Binder design against an Fe2OG dioxygenase domain-containing protein from Okeania sp. SIO1H5

An arginine, with its long, positively charged side chain, sat among the hydrophobic helix residues of this site, near the edge of a beta sheet. The target was an Fe2OG dioxygenase domain-containing protein from Okeania sp. SIO1H5, possibly a single domain of it, and the binder was a 63-residue miniprotein. All structures and outcomes here were computed, so the verdicts reflect predicted interface quality and no measured affinity.

Target sequence: MATLPTRTRSPRDKGKVETLTPYSQGLYGDPLCDILLPRFQPLIERVTECKMHPVTSFARIYGPDSLLKRHTDWFMLELTCSLSVSAEPDRPWPIFLEKDGKELSLELSVGDMVVFRGSEMPHWRTKYEGKRALMVFLHYLDQNGPNAEWKYDKRRFLGSSNVLEKKNGKFVLRSALRRKLSRVMDVLNTKD

Starting binder: MKEREVRAKVRVKKDEDGKQKAKIEELKDDEKDDEKPSELVEISFDASELGLKEGDYLKIIVL

In silico complex, binder last:
């Protein structure tokens, strides 16, 4: 199940299941981050030897006491490239993953990446003990797989505020205004 | 998808149009056996927005 951390909390979230990544701020499908999807796609396709469609990006700022609860991503987020963009202090914050019943722990420095099948591999991080970390997650799916219709997360194009939904055999547009408002609020709140 | 670790180096140069491009090139154990390093990806705009500078090292872990 994919996380829902990309929007500002609303009154409707009270009493719901605790978020997977508390004390952090997320940005779904931002145009500046989404542009990285096609730019890194050749690298991703080369190292994975798979043909991909981009789905969406997430940017996330972690602060003191942030963590990432154990989860798998939503089904259309088949492949994830996790990129560490900046950290203060500049030291690794491990990601833990489970593959074939075995626990793995990776320490990645700023600039490093991990590529993994996040909808299949449970993953988590323990409590963050630093001041601030910025990460970008780039999600892709197999062009020839069962989820190909989820290209761009069914948005008209990468960075779009509109999603295409199938209704009665037709595609119609739906607003993603909620995601945009969450993005704006996150940007306003992330000053040094 | 096969597990592997790719070690790479960032190279920055201008293309024929004068725009800066970053290349991510795989590091090899013996570069004199290769006529040319294997290029992993070329990023065709301001790579400094991602903190990519000439000579930076990258580690890409594939699980």
């Amino acid at each position: 199940m994919a996380t829902l951390p990309t929007r500002t909390r609303s009154p409707r979230d009270k009493g719901k299941v605790e978020t997977l990544t508390p004390y952090s701020q997320g940005l779904y499908g931002d145009p500046l981050c989404d542009i990285l999807l096609p730019r890194f796609q050749p690298l991703i396709e080369r190292v994975t030897e798979c043909k991909m469609h981009p789905v969406t990006s997430f940017a996330r700022i972690y602060g003191p006491d942030s963590l990432l609860k154990r989860h798998t991503d939503w089904f259309m987020l088949e492949l994830t490239c996790s990129l560490s963009v900046s950290a203060e202090p500049d030291r690794p914050w491990p990601i833990f993953l489970e593959k074939d019943g075995k626990e793995l722990s990776l320490e990645l420095s700023v600039g490093d990446m991990v590529v993994f099948r996040g909808s299949e591999m449970p993953h988590w991080r323990t409590k963050y003990e630093g001041k601030r970390a910025l990460m970008v997650f780039l999600h892709y799916l197999d062009q020839n797989g069962p989820n190909a219709e989820w290209k761009y997360d069914k948005r008209r194009f990468l960075g779009s505020s509109n999603v295409l939904e199938k209704k009665n055999g037709k595609f119609v547009l739906r607003s993603a205004l909620r995601r945009k408002l969450s993005r704006v609020m996150d940007v306003l709140n992330t000053k040094d | 998808m096969k597990e592997r670790e790719v070690r790479a180096k960032v190279r920055v140069k201008k293309d024929e149009d004068g725009k800066q491009k970053a290349k991510i090139e795989e590091l090899k154990d013996d570069e004199k056996d290769d006529e040319k390093p294997s290029e992993l990806v070329e990023i065709s705009f301001d790579a400094s927005e991602l903190g990519l500078k000439e000579g930076d090292y990258l580690k890409i872990i594939v699980l």

In the starting model, the binder's last strand paired with the target's backbone at Met113 and Val115, while its third strand and the following loop lay against the target's helical residues. Each step applied mutations to the running best and was compared with it.

Step 1. Glu5Ile left the ranking about the same. Neither the acid nor its hydrophobic replacement made a lasting target contact from this position in the binder's first strand. Small gains and losses elsewhere brought no net benefit, and the starting design remained the running best.

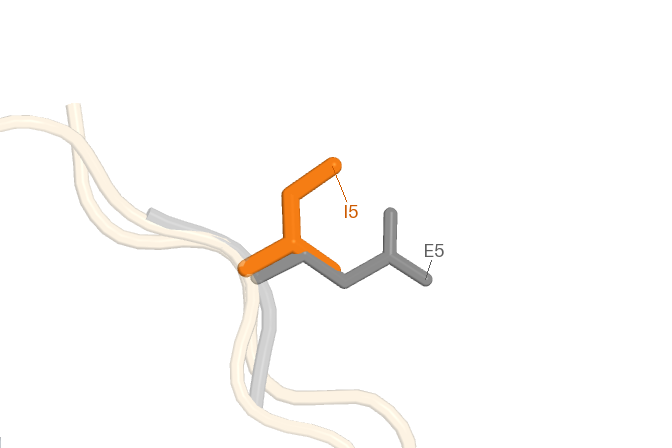
Glu5Ile, with the old side chain gray and the new one orange; target residues, blue in the close-ups, are too distant to appear here. Dashes in these pictures mark polar contacts in a single prediction; the text goes by what most predictions agree on, which may be fewer bonds.

Step 2. Ile61Val was predicted to be tolerated, with no real change in rank. In the binder's last strand, isoleucine had touched the target's Leu106 and Val114. Valine lost Val114 but kept Leu106 and the backbone hydrogen bonds to Met113 and Val115. Both side chains are beta-branched and suit strands, which probably preserved the pairing. Ile61 stayed.

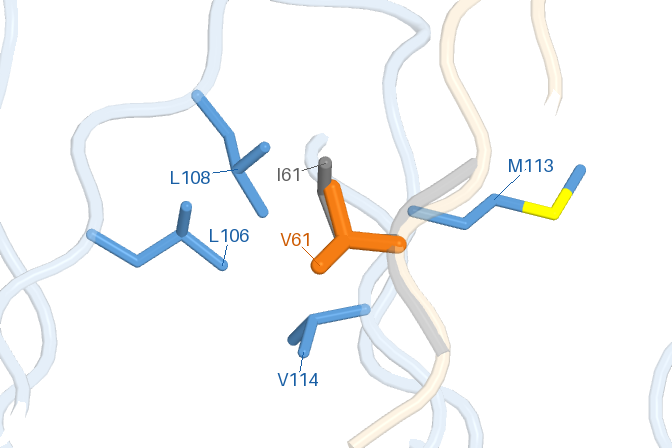
Ile61Val with target Leu106, Leu108, Met113 and Val114.

Step 3. Lys59Glu ranked worse. Also in the last strand, the lysine had rested against the target's Asp112 and made backbone hydrogen bonds with it and Met113. The mutant could not be placed reliably on the target. A negative charge near target Asp112 and Glu107 may have been repelled, and the mutation was dropped.

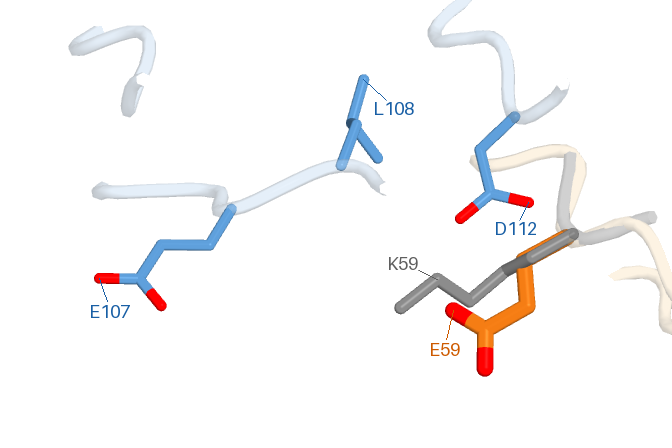
Lys59Glu with target Glu107, Leu108 and Asp112.

Step 4. Val62Trp was strongly disfavored by the calculation. The valine had met the target's helical Val47 from within the paired strand, and with tryptophan no dependable arrangement emerged. The large indole ring plausibly lacked room between strand and helix. Val62 was retained.

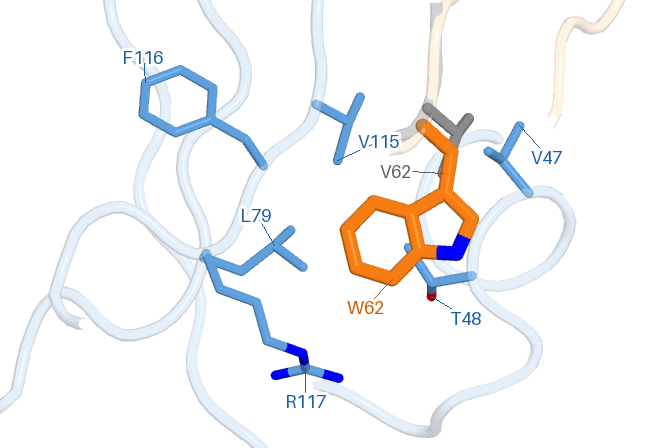
Val62Trp with target Val47, Thr48, Leu79, Val115, Phe116 and Arg117.

Step 5. Val41Ala with Leu63Asn made the modelled interaction much weaker. Binder Val41, in the third strand, had touched target Leu43. The terminal Leu63 had nestled among the target's Leu97, Leu104, Val114, Phe116 and Met121, with its backbone bonded to Val115. The mutant's placement was uncertain. A polar amide would suit that greasy pocket poorly, but alanine also removed hydrophobic surface, so the blame could not be divided. Neither was kept.

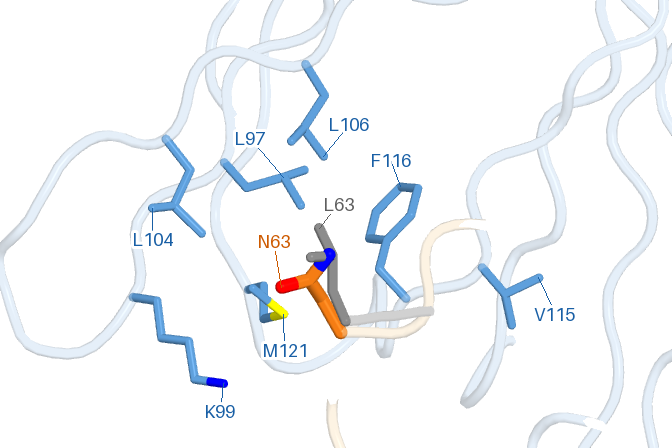
Leu63Asn with target Leu97, Lys99, Leu104, Leu106, Val115, Phe116 and Met121.

Step 6. Glu3Ala with Leu63Gly ranked far worse and was discarded. Glu3, in the binder's opening loop, had formed a salt bridge with target Lys99. Alanine could not supply that charge, and glycine had no side chain for Leu63's pocket. No reliable complex was obtained, and either loss could have contributed.

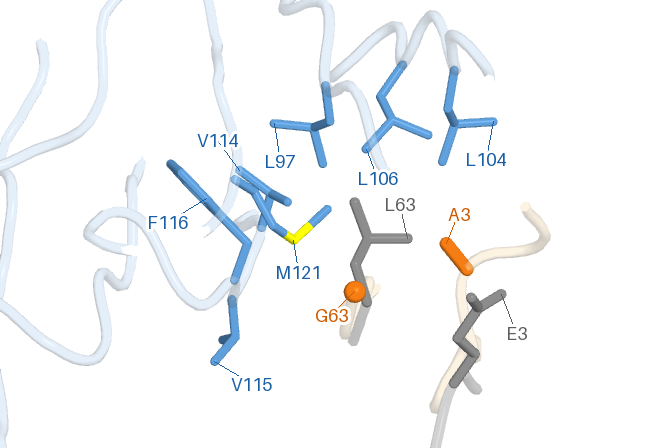
Leu63Gly and Glu3Ala with target Leu97, Leu104, Leu106, Val114, Val115, Phe116 and Met121.

Step 7. For Glu3Arg with Leu50Ala, the predicted effect was strongly negative. The pair reversed the charge facing target Lys99 and shortened a loop leucine that had covered target Leu36 and Phe40. The model no longer settled on a trustworthy position, leaving the individual effects unresolved. Both were rejected.

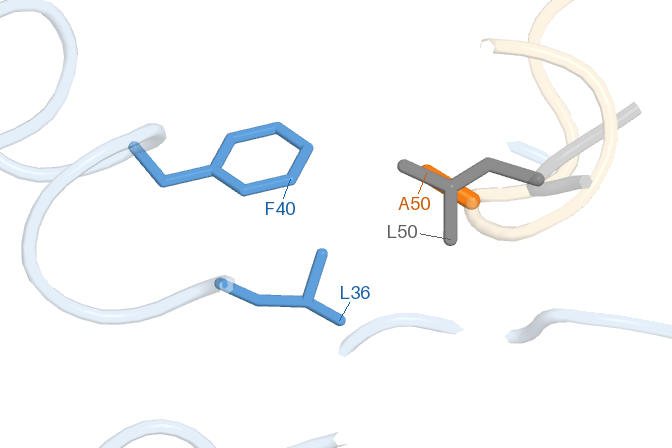
Leu50Ala with target Leu36 and Phe40.

Step 8. Glu3Arg alone ranked worse. The salt bridge to target Lys99 disappeared, and the arginine found no stable partner, as might be expected with like charges. The decline was smaller than in step 7, suggesting that Leu50Ala had added damage of its own. The starting design remained the running best.

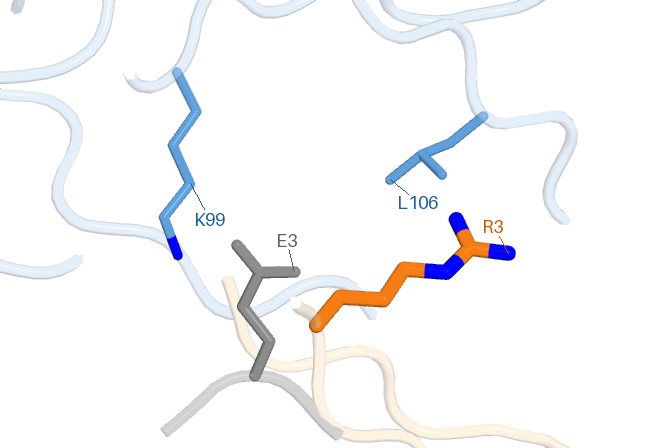
Glu3Arg with target Lys99 and Leu106.

Step 9. Ser38Glu with Ile43Leu made the modelled interaction stronger. In a binder loop, the serine's hydrogen bond to target Arg46 became a glutamate salt bridge. In the third strand, position 43 moved its contact from target Phe40 to Pro42. Binder Glu49 also gained a salt bridge with target Arg39, while some contacts elsewhere lapsed. Better charge pairing was a plausible cause, though neither mutation was tested alone. Both entered the running best.

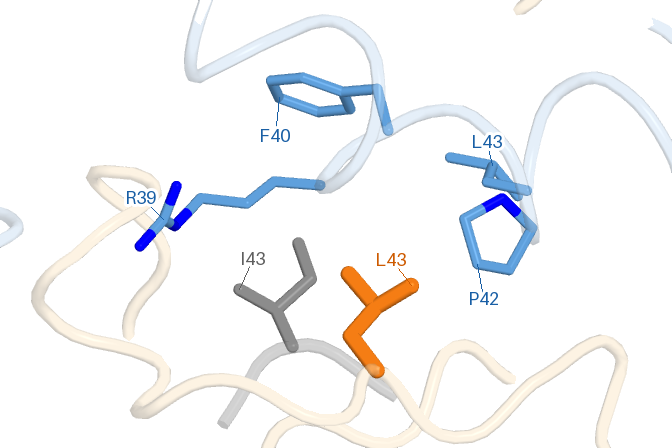
Ile43Leu with target Arg39, Phe40, Pro42 and Leu43.

Step 10. Leu40Lys with Gly51Tyr was predicted to be highly damaging. Binder Leu40, in the third strand, had lain against target Arg46 and hydrogen-bonded to it through its backbone, whereas loop residue Gly51 had no consistent contact. The mutant's binding position was unresolved. Lysine may have repelled the arginine, or tyrosine may have crowded the interface or strained the loop. Neither went forward.

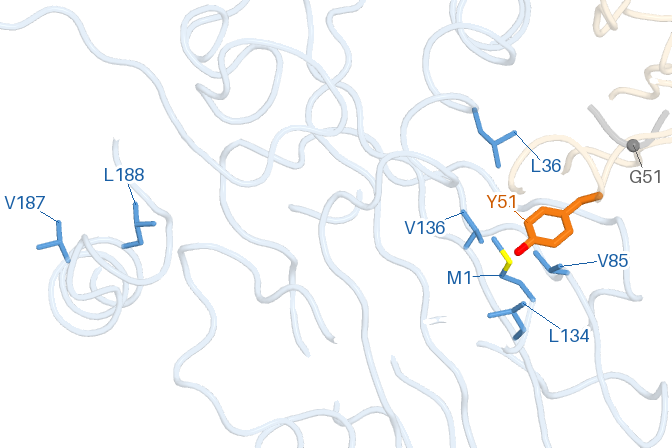
Gly51Tyr with target Met1, Leu36, Val85, Leu134, Val136, Val187 and Leu188.

Step 11. Leu40Phe with Lys59Arg also ranked far worse and was set aside. The original residues had contacted target Arg46 and the Asp112–Met113 strand segment, respectively, and the mutant gave no credible placement. Hydrophobicity and positive charge were preserved, so shape or size may have mattered, but the contacts did not reveal which mutation was responsible.

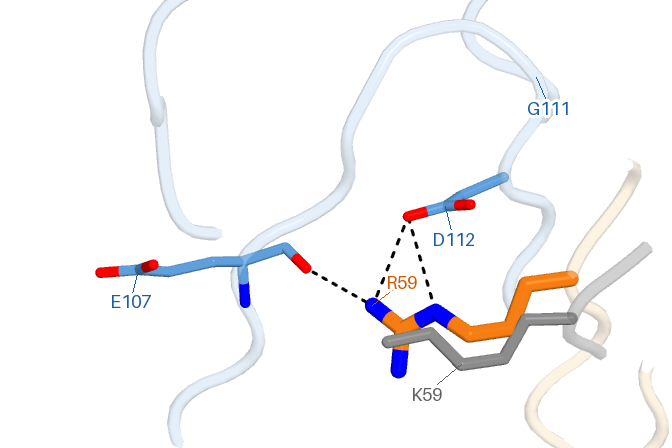
Lys59Arg with target Glu107, Gly111 and Asp112.

Step 12. Val6Ile was favored by the calculation and joined the running best. Its own contact did not explain this: valine in the first strand had rested on target Val47, while isoleucine only grazed it. The binder shifted, bringing its Met1 against target Val47 and Val115 and its Glu26 into a salt bridge with Arg46. Contacts with target Pro42 and the backbone bond from binder Leu40 were lost. The benefit therefore seemed indirect, through the way the binder sat.

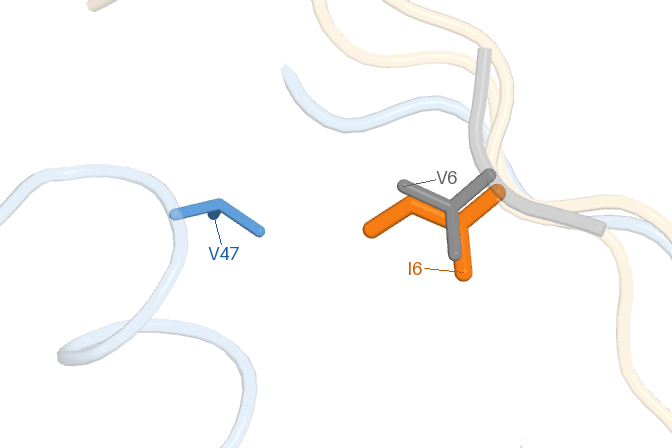
Val6Ile with target Val47.

Step 13. Glu49Phe with Leu52Tyr was predicted to be advantageous. In the running best, these loop residues had only brushed target Val85 and Gly111, respectively. Phe49 now lay against target Leu32, Cys33 and Leu36, a largely nonpolar patch suited to an aromatic ring. Tyr52 leaned on Gly111 and hydrogen-bonded to its backbone. Binder Leu43 and Leu50 gained contact with target Phe40, and binder Asp46 paired with Arg39, although binder Phe45 and Leu58 lost contacts. The mutations shared the credit and both were carried forward.

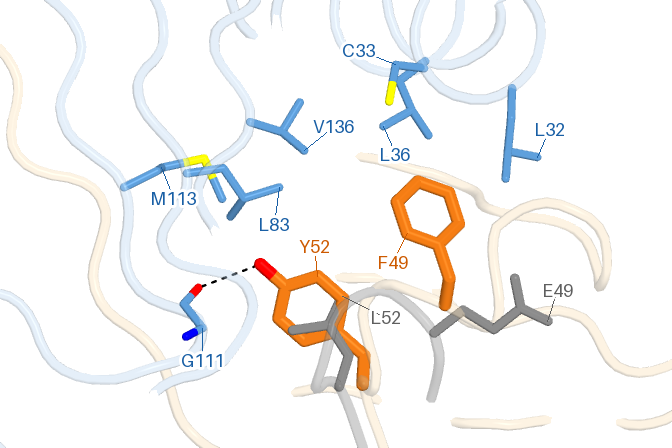
Glu49Phe and Leu52Tyr with target Leu32, Cys33, Leu36, Leu83, Gly111, Met113 and Val136.

Step 14. Asp30Glu with Leu58His made the modelled interaction weaker. Loop position 30 stayed clear of the target with either acid. In the last strand, Leu58 had skimmed target Gly111, Asp112 and Met113, whereas histidine touched Gly111 and hydrogen-bonded to the backbone of Val110. Binder Lys59 gained a bond to target Glu107's backbone but lost its salt bridge with Asp112, and binder Leu43 left target Phe40. The pair was dropped.

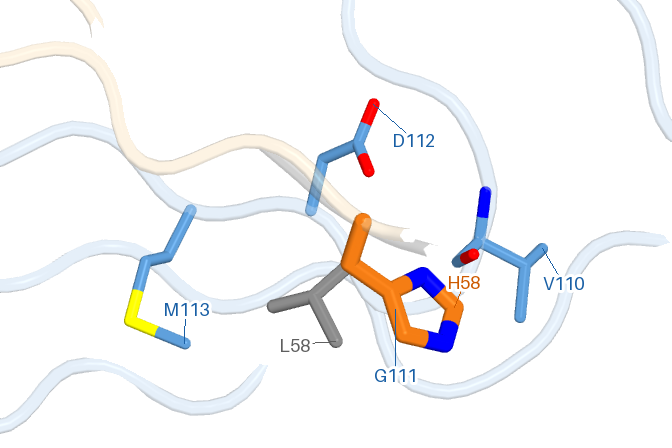
Leu58His with target Val110, Gly111, Asp112 and Met113.

Step 15. Leu58His alone was likewise disfavored. The same contacts appeared and disappeared, showing that the histidine was enough to cause the decline without Asp30Glu. The new hydrogen bonds apparently did not repay the lost salt bridge and hydrophobic contact. Leu58 stayed.

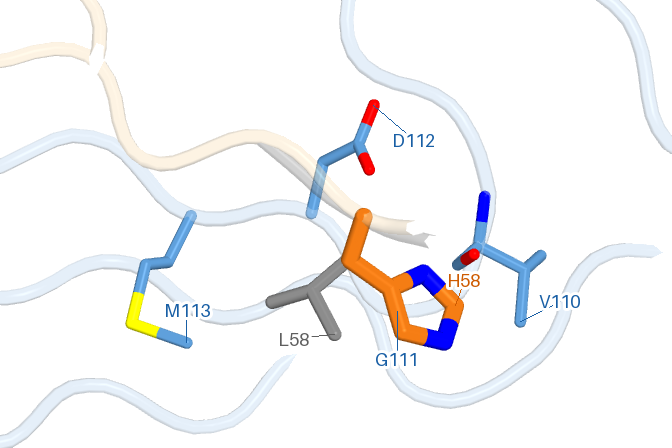
Leu58His as a single mutation, with target Val110, Gly111, Asp112 and Met113.

Step 16. Leu58His with Ile61Val ranked worse. Valine kept isoleucine's contacts with target Leu106 and Val114, along with the strand pairing. Histidine again reached target Val110, and the same contacts with Asp112 and Phe40 were lost. Binder Arg4 gained a contact with target Val47, but the pattern again pointed to the histidine, and neither mutation was kept.

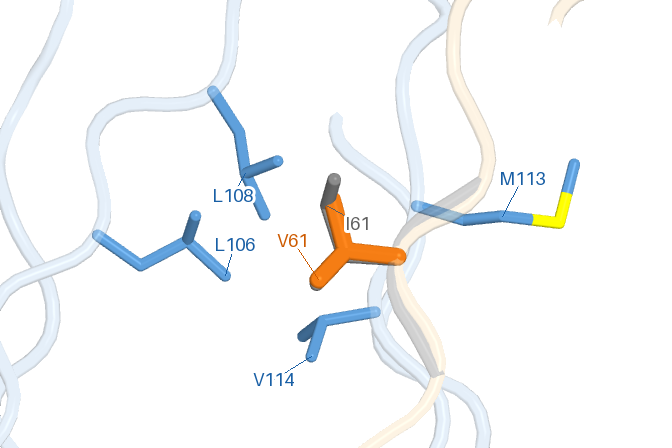
Ile61Val with target Leu106, Leu108, Met113 and Val114.

The best design overall came from step 13 and carried Val6Ile, Ser38Glu, Ile43Leu, Glu49Phe and Leu52Tyr. It ranked far better than the start, with a confidently predicted interface.

Final binder: MKEREIRAKVRVKKDEDGKQKAKIEELKDDEKDDEKPEELVELSFDASFLGYKEGDYLKIIVL

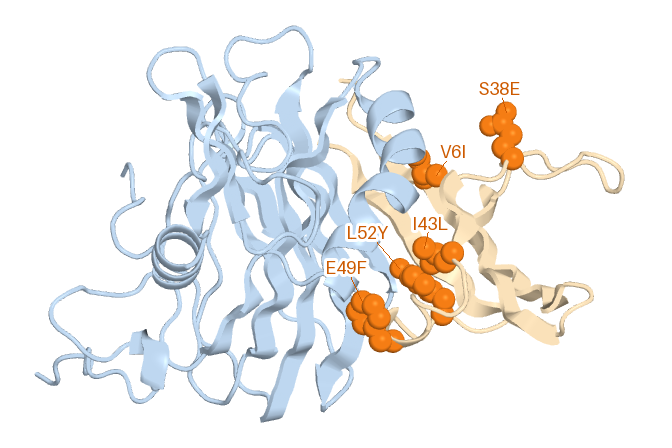
The final complex, with the target pale blue, the binder pale orange and side chains that differ from the start as orange spheres.

The predictions favored a binder strand paired with target Met113 and Val115, carrying lysine at 59 beside Asp112, isoleucine or valine at 61, compact valine at 62 and leucine at 63 in the hydrophobic pocket. Binder Met1 and Ile60 added nonpolar contacts but were never varied. Along the target's helices, the favored design used hydrophobic residues at binder positions 40, 41, 43 and 50, with phenylalanine at 49 against Leu32, Cys33 and Leu36. Tyrosine at 52 reached target Gly111, and isoleucine at 6 seemed to help indirectly. Acids met the target's positive charges: binder Glu3 faced Lys99, Glu26 and Glu38 faced Arg46, and Asp46 faced Arg39.

The calculations argued against charge reversal at binder positions 3 and 59, tryptophan at 62, histidine at 58 and probably alanine at 50. Small or polar residues at 63, and lysine or phenylalanine at 40, were also disfavored, though only in combination with other mutations.